# Fitting a minibinder to a DUF6968 protein, mutation by mutation

The surface this binder covers has two main parts. An extended stretch of the target's chain offers exposed backbone for hydrogen bonding, and beside it a helix presents a largely hydrophobic face. The target is a DUF6968 domain-containing protein from unclassified Acidobacteriota, and the binder is a 64-residue miniprotein.

Target sequence: MGQAVRPTTGMTEFVCVRPDGERVAVTVAIGHPYPTSGGDWACPVEITRLHGRILDIHGIDSLQALCLATRLAGTLLRAFVADGGRILDPRTGNDVPLDGYFELAPAAGKRVKARRRRS

Starting binder: DKKIKVFTAKTEEELRKAVEEILKEKPGLPVYPFIQKSPDGKISMLILEDEDGNEYVFIRQAEQ

In silico complex, binder last:
């Protein structure tokens, strides 16, 4: 049992294209980190129509819970692309470059920075 | 190329079964899993990495 995802700390909408060509409107929503009765913090995460509502992501404090929730969302979207999916900007129809969305990466010249941060 | 495989489950038992299947298939998986538990004390997320750098992400969905 977790907290409601809304109101969100951040959210966005994508058009996700499954490998079979099905287009799905997907909302990625990160809720507000909240203190739990167990003494840690948790952050709600939802990726509609793909993974749905995931159990809240825990961290030792509000910052860690938020960071881990955001990282999980990025990991799940990268896995979708790695499986042959595409993630499109609903306004332009262009592919969303996840490296620049969920990572601190220059928009161009990614090849150079990849050698510094592989892990 | 590295792969990210995602397994979702509604219960810890389903999650454990998925993990066990991967461990049977890849007995040399690294020993540094990332584990989270929900307030009920049960595993809510686990991430494993194999020697080739592939990630196996096991997550529990909230009931709707």
């Amino acid at each position: 049992m977790g907290q409601a995802v809304r109101p969100t700390t951040g959210m966005t909408e994508f058009v996700c294209v499954r490998p079979d060509g099905e287009r799905v409107a997907v909302t990625v929503a990160i809720g507000h980190p909240y203190p739990t009765s167990g003494g840690d913090w948790a952050c709600p995460v939802e990726i509609t129509r793909l993974h749905g509502r995931i159990l809240d992501i825990h961290g030792i404090d509000s910052l860690q819970a938020l960071c881990l929730a955001t990282r999980l969302a990025g990991t799940l979207l990268r896995a979708f692309v790695a499986d042959g999916g595409r993630i499109l900007d609903p306004r332009t129809g262009n592919d969303v470059p996840l490296d620049g969305y969920f990572e601190l990466a220059p928009a161009a010249g990614k090849r150079v920075k990849a050698r510094r941060r592989r892990s | 190329d590295k792969k990210i495989k995602v397994f979702t489950a509604k219960t810890e038992e389903e999650l454990r079964k998925a993990v066990e299947e991967i461990l049977k298939e890849k007995p040399g998986l690294p020993v540094y899993p990332f584990i989270q538990k929900s307030p009920d004390g049960k595993i809510s997320m686990l991430i494993l990495e194999d020697e080739d750098g592939n990630e196996y992400v096991f997550i529990r969905q909230a009931e709707q």

At the start, the binder's Arg60 and Ala62 pair backbone to backbone with the target's Leu55 and Arg53. Binder Gln61 and Gln36 hold the ends of that stretch, bonding to the backbone of target His51 and His58. Binder Ile4, Val6, Met45 and Ile59 rest against the helix, between target Leu72 and Ala79.

All structures and outcomes here are computed predictions, untested by experiment. Each candidate adds mutations to the working design, meaning the best binder so far, and they carry forward only if the candidate improves on it. Mutations always refer to the binder.

## Around the target's His58 and Leu55

The first candidate carries E13K and Q36N, and with them the binder is predicted to bind far better. Position 13, on the binder's helix, has no steady target contact before or after. On strand 2, Asn36 keeps the hydrogen bond that glutamine made to the backbone of target His58, and packs against Ile57 as well as His58. Nearby, binder Ser38 settles against that histidine, while binder Pro39 leaves it for target Gly38 and Asp40. The shorter amide may allow a closer fit, though neither mutation is tested alone. Both enter the working design.

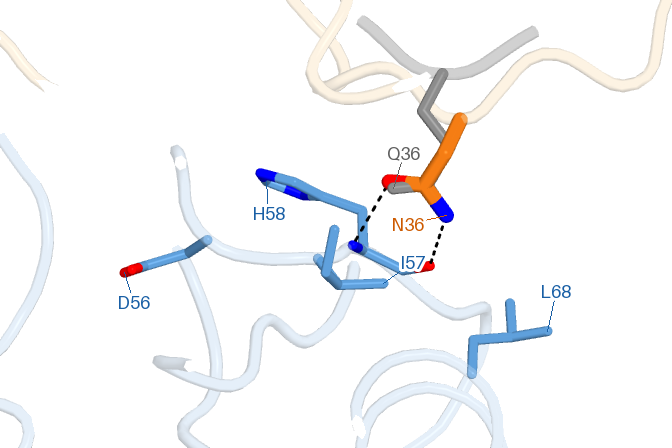
Q36N beside target Asp56, Ile57, His58 and Leu68, with the old side chain in gray, the new one in orange and target residues in blue. These views use one predicted model apiece and draw its polar contacts as dashes; the description keeps to bonds found in a majority of the models.

Between the working design and a candidate with P39S and R60L, the better predicted binder is the working design, by far. In the binder's loop, Ser39 gains hydrogen bonds to target Gly38 and Asp40. On strand 4, Leu60 keeps arginine's backbone bond and packing with target Leu55, which binder Lys42 now touches too. These contacts do not explain the loss. Proline's rigidity may matter, or position 60 may prefer a polar side chain.

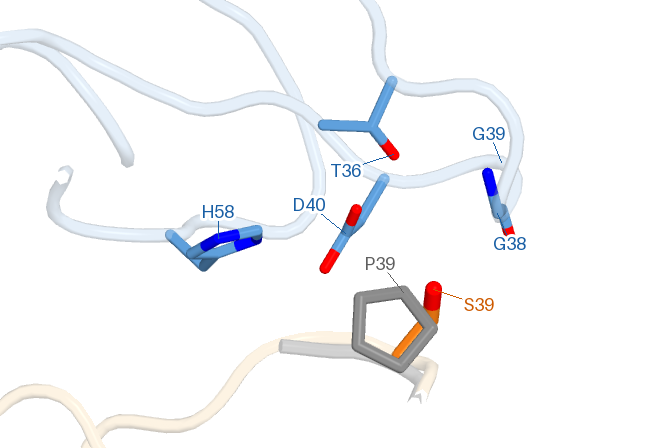
P39S with target Thr36, Gly38, Gly39, Asp40 and His58.

Predicted binding after E55N, I59K and R60L, all on strand 4, is far weaker. The binder can no longer be placed reliably, so only the old contacts offer clues. Binder Glu55 merely grazes target Thr75, but binder Ile59 nestles among target His51, Ile54, Leu72 and Leu76. Burying a lysine's charge in that mostly greasy spot is a plausible cost, although the other mutations may contribute.

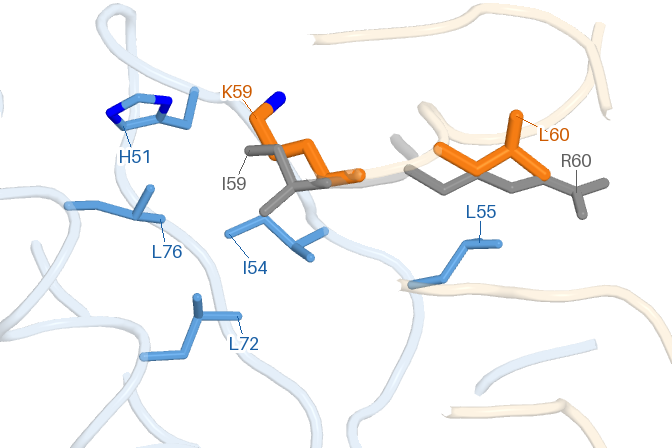
I59K and R60L with target His51, Ile54, Leu55, Leu72 and Leu76.

Given D1S and K37G, the binder is expected to bind worse. Position 1, at the tip of the chain, makes no lasting contact either way, and position 37 only brushes target Asp40 and His58 as lysine or glycine. With the contacts unchanged, the cause may lie within the binder, where a flexible glycine could loosen strand 2 right beside Asn36.

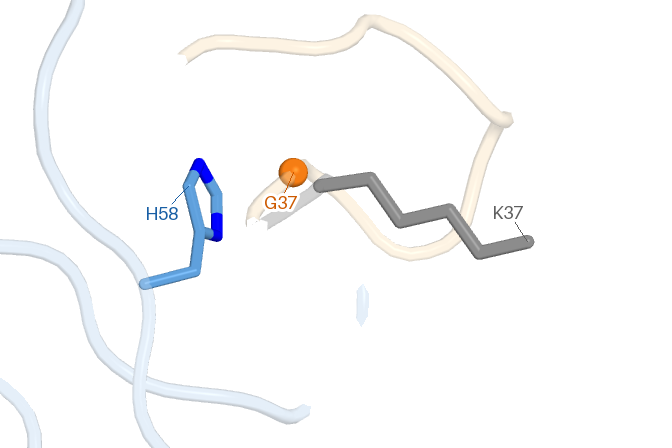
K37G near target His58.

## The target's helix and the loops nearby

Set a candidate with I4E and F34Q against the working design, and the prediction strongly favors the working design. There, Ile4 on strand 1 lies against target Ala79, and Phe34 on strand 2 lightly touches target Leu68. The candidate has no dependable bound structure. Both mutations replace hydrophobic side chains facing the helix with polar ones, which may make that face harder to cover, but their effects cannot be separated.

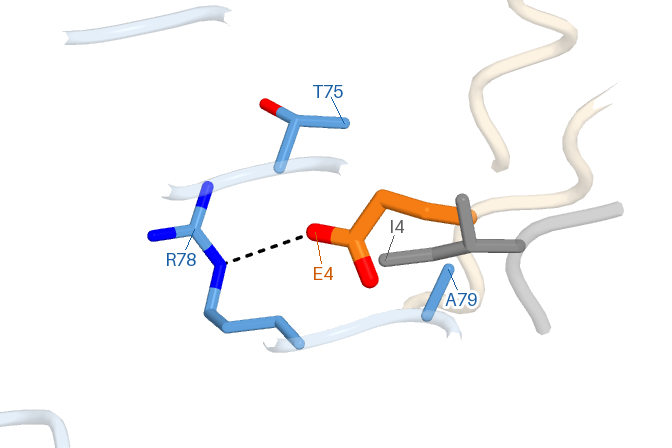
I4E with target Thr75, Arg78 and Ala79.

With F34D, R60N and Q61N, binding is expected to be far weaker. Asp34 loses phenylalanine's faint contact with target Leu68. Asn60 still pairs with target Leu55, and Asn61, just past strand 4, still bonds to the backbone of target His51. So small a change in contacts leaves the drop unexplained. Aspartate and asparagine are generally poor strand formers, so the binder's sheet may suffer.

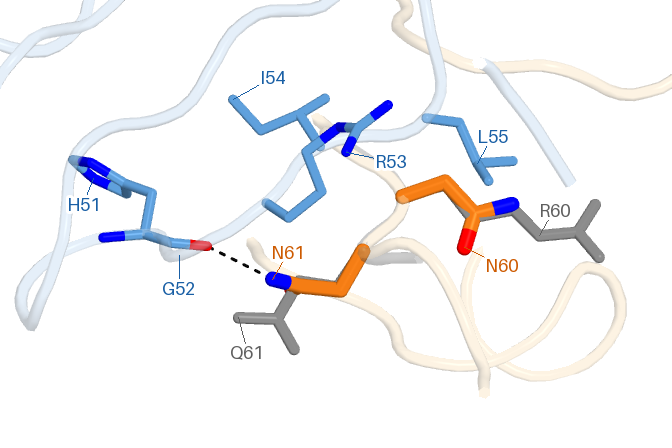
Q61N and R60N along the target stretch from His51 to Leu55.

If the binder takes S44A and I59L, it is predicted to bind worse. On strand 3, Ala44 still touches target Leu55 but lacks the hydroxyl with which serine bonds to the backbone of target Asp56. Leu59 meets the same target residues as isoleucine. The missing hydrogen bond is the visible suspect, though leucine's different branching could also matter.

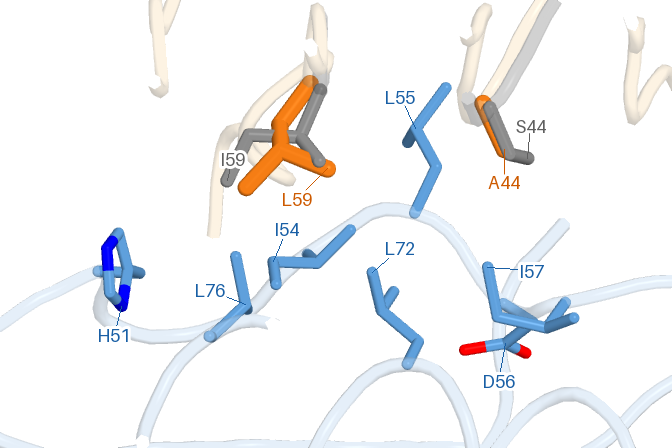
I59L and S44A with target His51, Ile54, Leu55, Asp56, Leu72 and Leu76.

Of the working design and a candidate with P39R and M45I, the working design is predicted to bind better. Arg39 keeps proline's contact with target Gly38 but gives up Asp40. On strand 3, Ile45 touches target Ile57 in addition to methionine's partner Leu72, while binder Ile59 loses its own contact with Leu72. A looser loop or disturbed hydrophobic packing could each account for the decline.

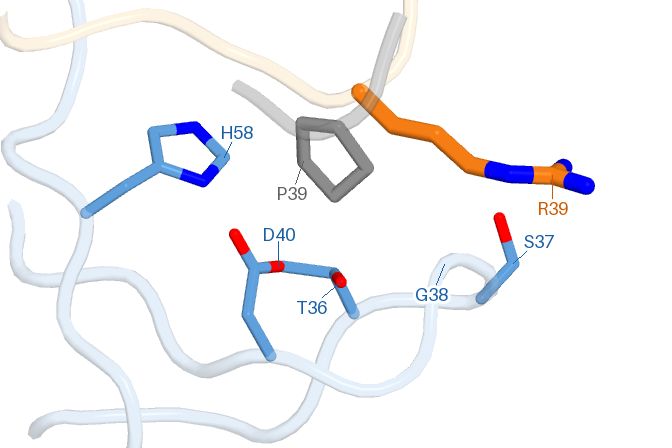
P39R with target Thr36, Ser37, Gly38, Asp40 and His58.

Modelled binding after V6Q and A62Y is far weaker, even though contacts are added. On strand 1, Gln6 retains valine's contact with target Leu76, reaches Ala79 and hydrogen-bonds to His51. In the binder's tail, Tyr62 keeps alanine's contacts with target Arg53 and Leu55, adds Gly2 and Ile54, and bonds to Asp56. Those gains do not explain the outcome. One possibility is that stripping water from a polar glutamine beside target Leu76 costs more than the new bonds repay.

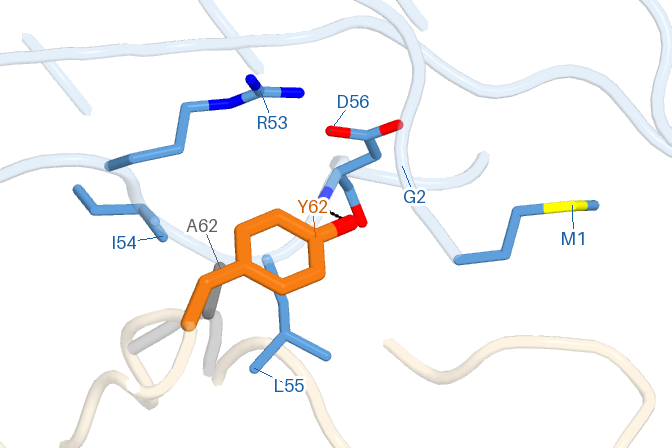
A62Y with target Met1, Gly2, Arg53, Ile54, Leu55 and Asp56.

A binder carrying V6N and S44D is expected to bind far worse, and no trustworthy complex emerges for it. In the working design, Val6 gives target Leu76 a nonpolar partner, and Ser44 bonds to the backbone of target Asp56. Asparagine makes the first site polar, while aspartate could put a negative charge near the target's own. Either might be disruptive.

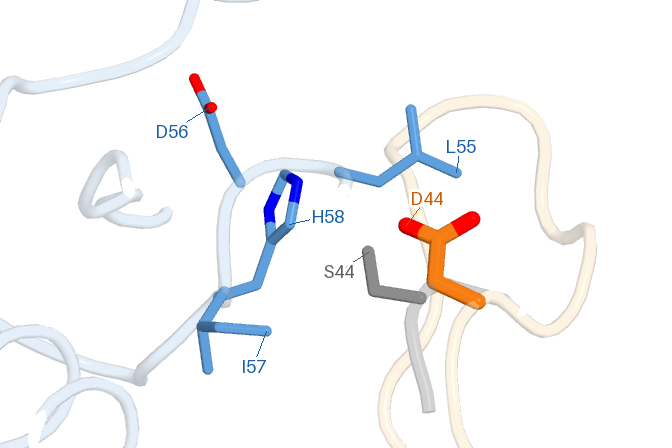
S44D with target Leu55, Asp56, Ile57 and His58.

## From the target's His51 across to Ala79

Between a candidate with L23K and Q61L and the working design, neither is the clearly better predicted binder. Position 23 on the binder's helix has no steady target contact in either. Leu61 gives up glutamine's hydrogen bond to the backbone of target His51 and only skims that residue, Arg53, Ile54 and Leu55. The bond seems dispensable, unless L23K offsets its loss. The working design stays as it is.

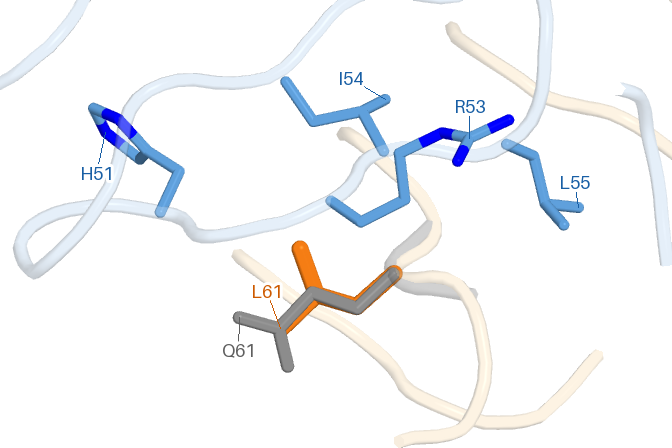
Q61L with target His51, Arg53, Ile54 and Leu55.

After F34V, N36D and I59L, computed binding is far weaker, and the binder's placement is too uncertain to read new contacts. In the working design, Asn36 bonds to the backbone of target His58. Aspartate has nearly the same shape, but it is charged and its side chain cannot donate a hydrogen bond. That is a reasonable suspect, though the changes facing the target's helix, at binder positions 34 and 59, may share the blame.

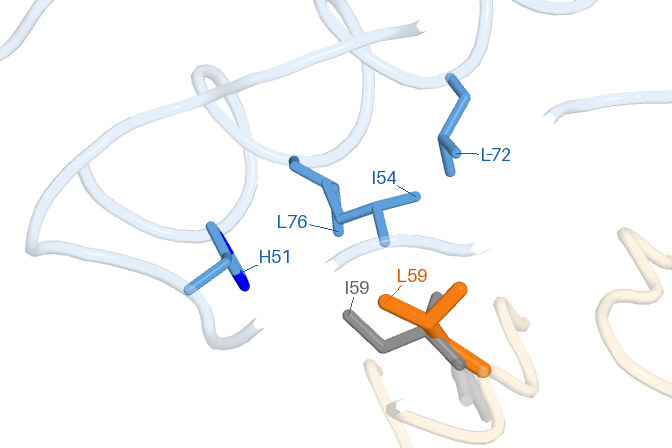
I59L among target His51, Ile54, Leu72 and Leu76.

Give the binder I4K and S38M, and it is predicted to bind worse. Lys4 keeps isoleucine's contact with target Ala79 and adds Arg78, bringing like charges near each other. In the binder's loop, Met38 leans on target His58 as serine does, and binder Pro39 now touches that histidine too. Binder Ser44, however, loses its bond to target Asp56. Charge repulsion or a loop displaced by the larger side chain could be responsible.

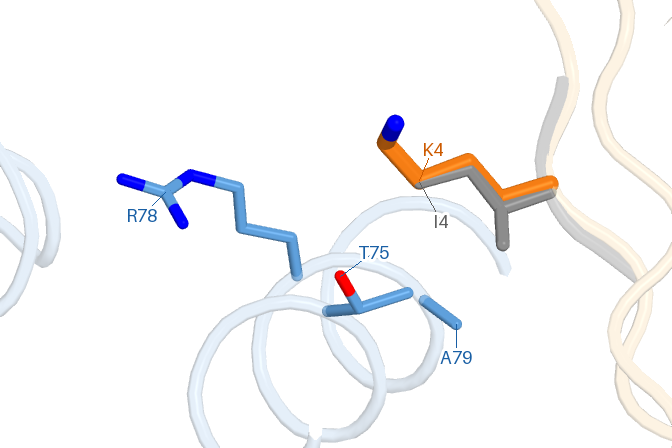
I4K with target Thr75, Arg78 and Ala79.

Comparing a candidate with I4M and I43D against the working design, the working design is by far the better predicted binder. The candidate finds no convincing position on the target. Methionine preserves the hydrophobic character facing target Ala79 but lacks isoleucine's strand-friendly branching. Binder Ile43, in a loop, makes only glancing contact with target Leu55, so an aspartate there may do its harm by unsettling the binder itself.

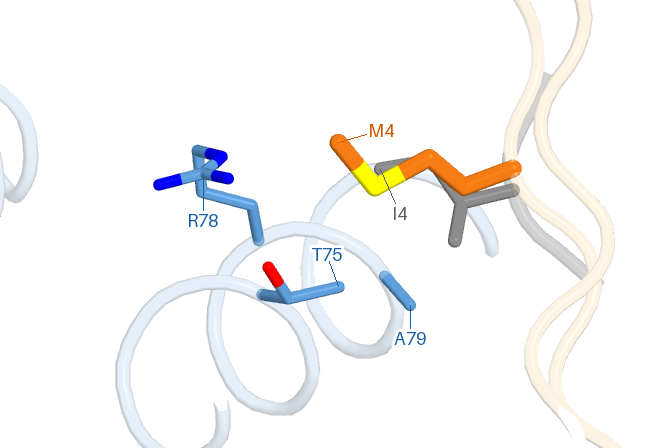
I4M with target Thr75, Arg78 and Ala79.

## The backbone pairing at the target's Leu55

Binding after R16K and R60Q is predicted to be stronger. Position 16 on the binder's helix makes no steady target contact, and Gln60 has the same backbone bond and packing with target Leu55 as arginine, so the contacts offer no explanation. Glutamine is more polar than leucine and suits a strand better than asparagine, and it removes a positive charge in the neighborhood of target Arg53. That may help, but so may R16K. Both join the working design.

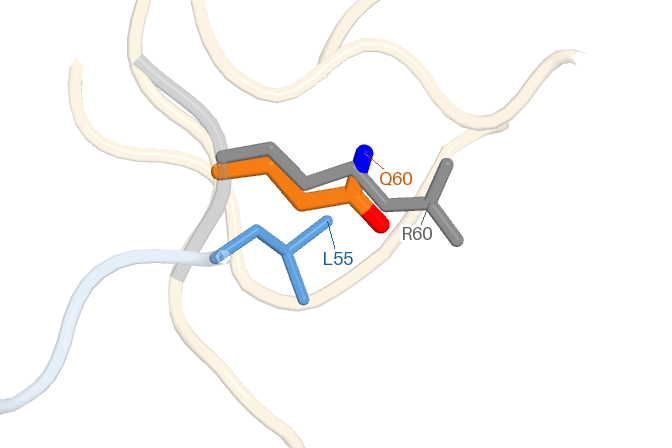
R60Q beside target Leu55.

## The binder's middle strands

With K37E and M45H, the binder is expected to bind far worse. Glu37 loses lysine's light touch on target Asp40 and His58, perhaps because the aspartate repels it. His45 contacts target Ile57 as well as Leu72, but sets a polar ring against those hydrophobic side chains. Binder Ser44 also loses its bond to target Asp56. Any of these changes could contribute.

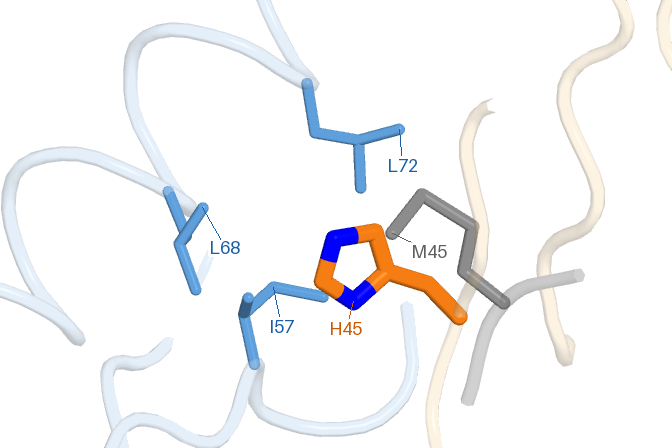
M45H with target Ile57, Leu68 and Leu72.

Of the working design and a candidate with P33V, F34E and M45Y, the better predicted binder is the candidate. Glu34 trades a marginal contact with target Leu68 for a salt bridge to Arg71, which the shorter aspartate tried earlier does not make. Tyr45 covers target Ile57 along with Leu72. Isoleucine and histidine reach the same residues in losing candidates, so any benefit from tyrosine probably lies in how its larger ring fits. Val33, like proline, has no steady target contact, but may make strand 2 more regular. No mutation can claim the gain alone, and all three carry forward.

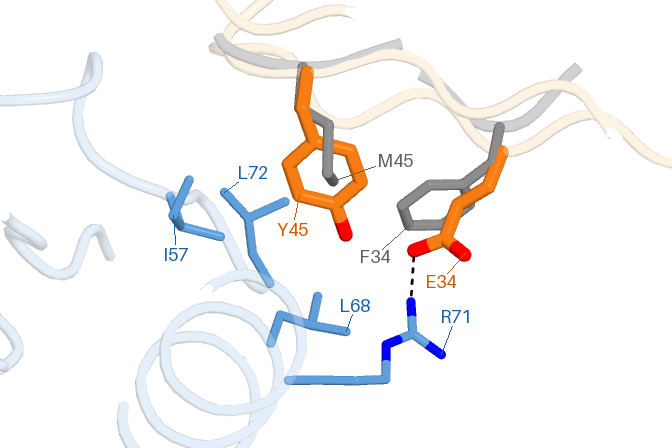
M45Y and F34E with target Ile57, Leu68, Arg71 and Leu72.

Expected binding after A18K and Y32N is far weaker. Neither position 18 on the binder's helix nor position 32 on strand 2 steadily touches the target, before or after, yet the binder shifts on the target's surface. The effect is presumably indirect, perhaps through disturbed packing within the binder.

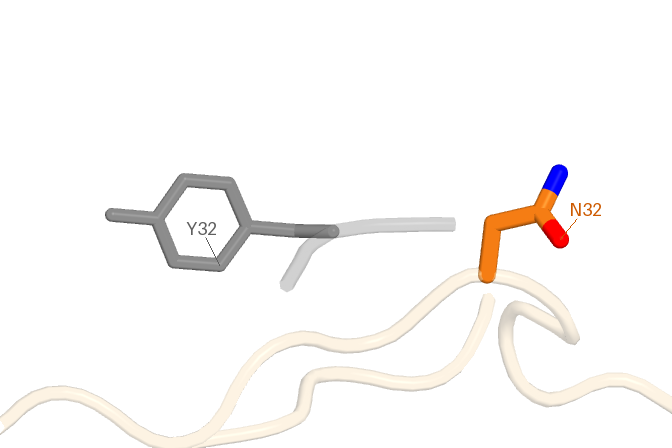
Y32N, with the old binder laid onto the new pose and no target residue close enough to draw.

## What this target wants from a binder

The best design overall carries E13K, R16K, P33V, F34E, Q36N, M45Y and R60Q. It is predicted to bind far better than the starting binder, and its interface is modelled with confidence.

Final binder: DKKIKVFTAKTEKELKKAVEEILKEKPGLPVYVEINKSPDGKISYLILEDEDGNEYVFIQQAEQ

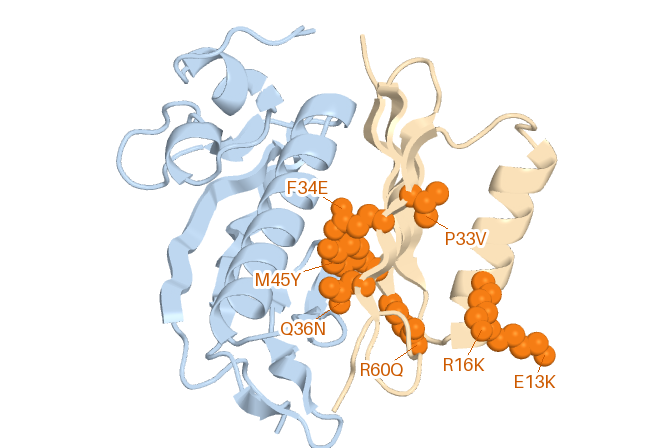
The whole final complex, with the target in pale blue, the binder in pale orange and side chains that differ from the start as orange spheres.

Along the target's extended stretch, the predictions favor hydrogen bonds to backbone. Binder positions 60 and 62 pair with target Leu55 and Arg53 through their own backbones, with glutamine and alanine as the side chains in the best design. Small polar side chains continue the seam, binder Ser44 bonding to target Asp56 and binder Asn36 to target His58, with the binder's Ser38 and Pro39 packed alongside. The bond from binder Gln61 appears less important.

Against the target's helix, they favor branched hydrophobic residues at binder positions 4, 6 and 59, namely isoleucine, valine and isoleucine. The best combination also places binder Tyr45 over target Ile57 and Leu72, and binder Glu34 within reach of target Arg71.

Because mutations always come in groups, advice on single positions is an inference. Still, the predictions argue against charged or polar residues at binder positions 4, 6 and 59, against aspartate at 36 or 44, and against changes likely to loosen the binder's strands or core, even away from the interface. Extra contacts alone are not enough: the favored designs match the chemistry of each patch they cover.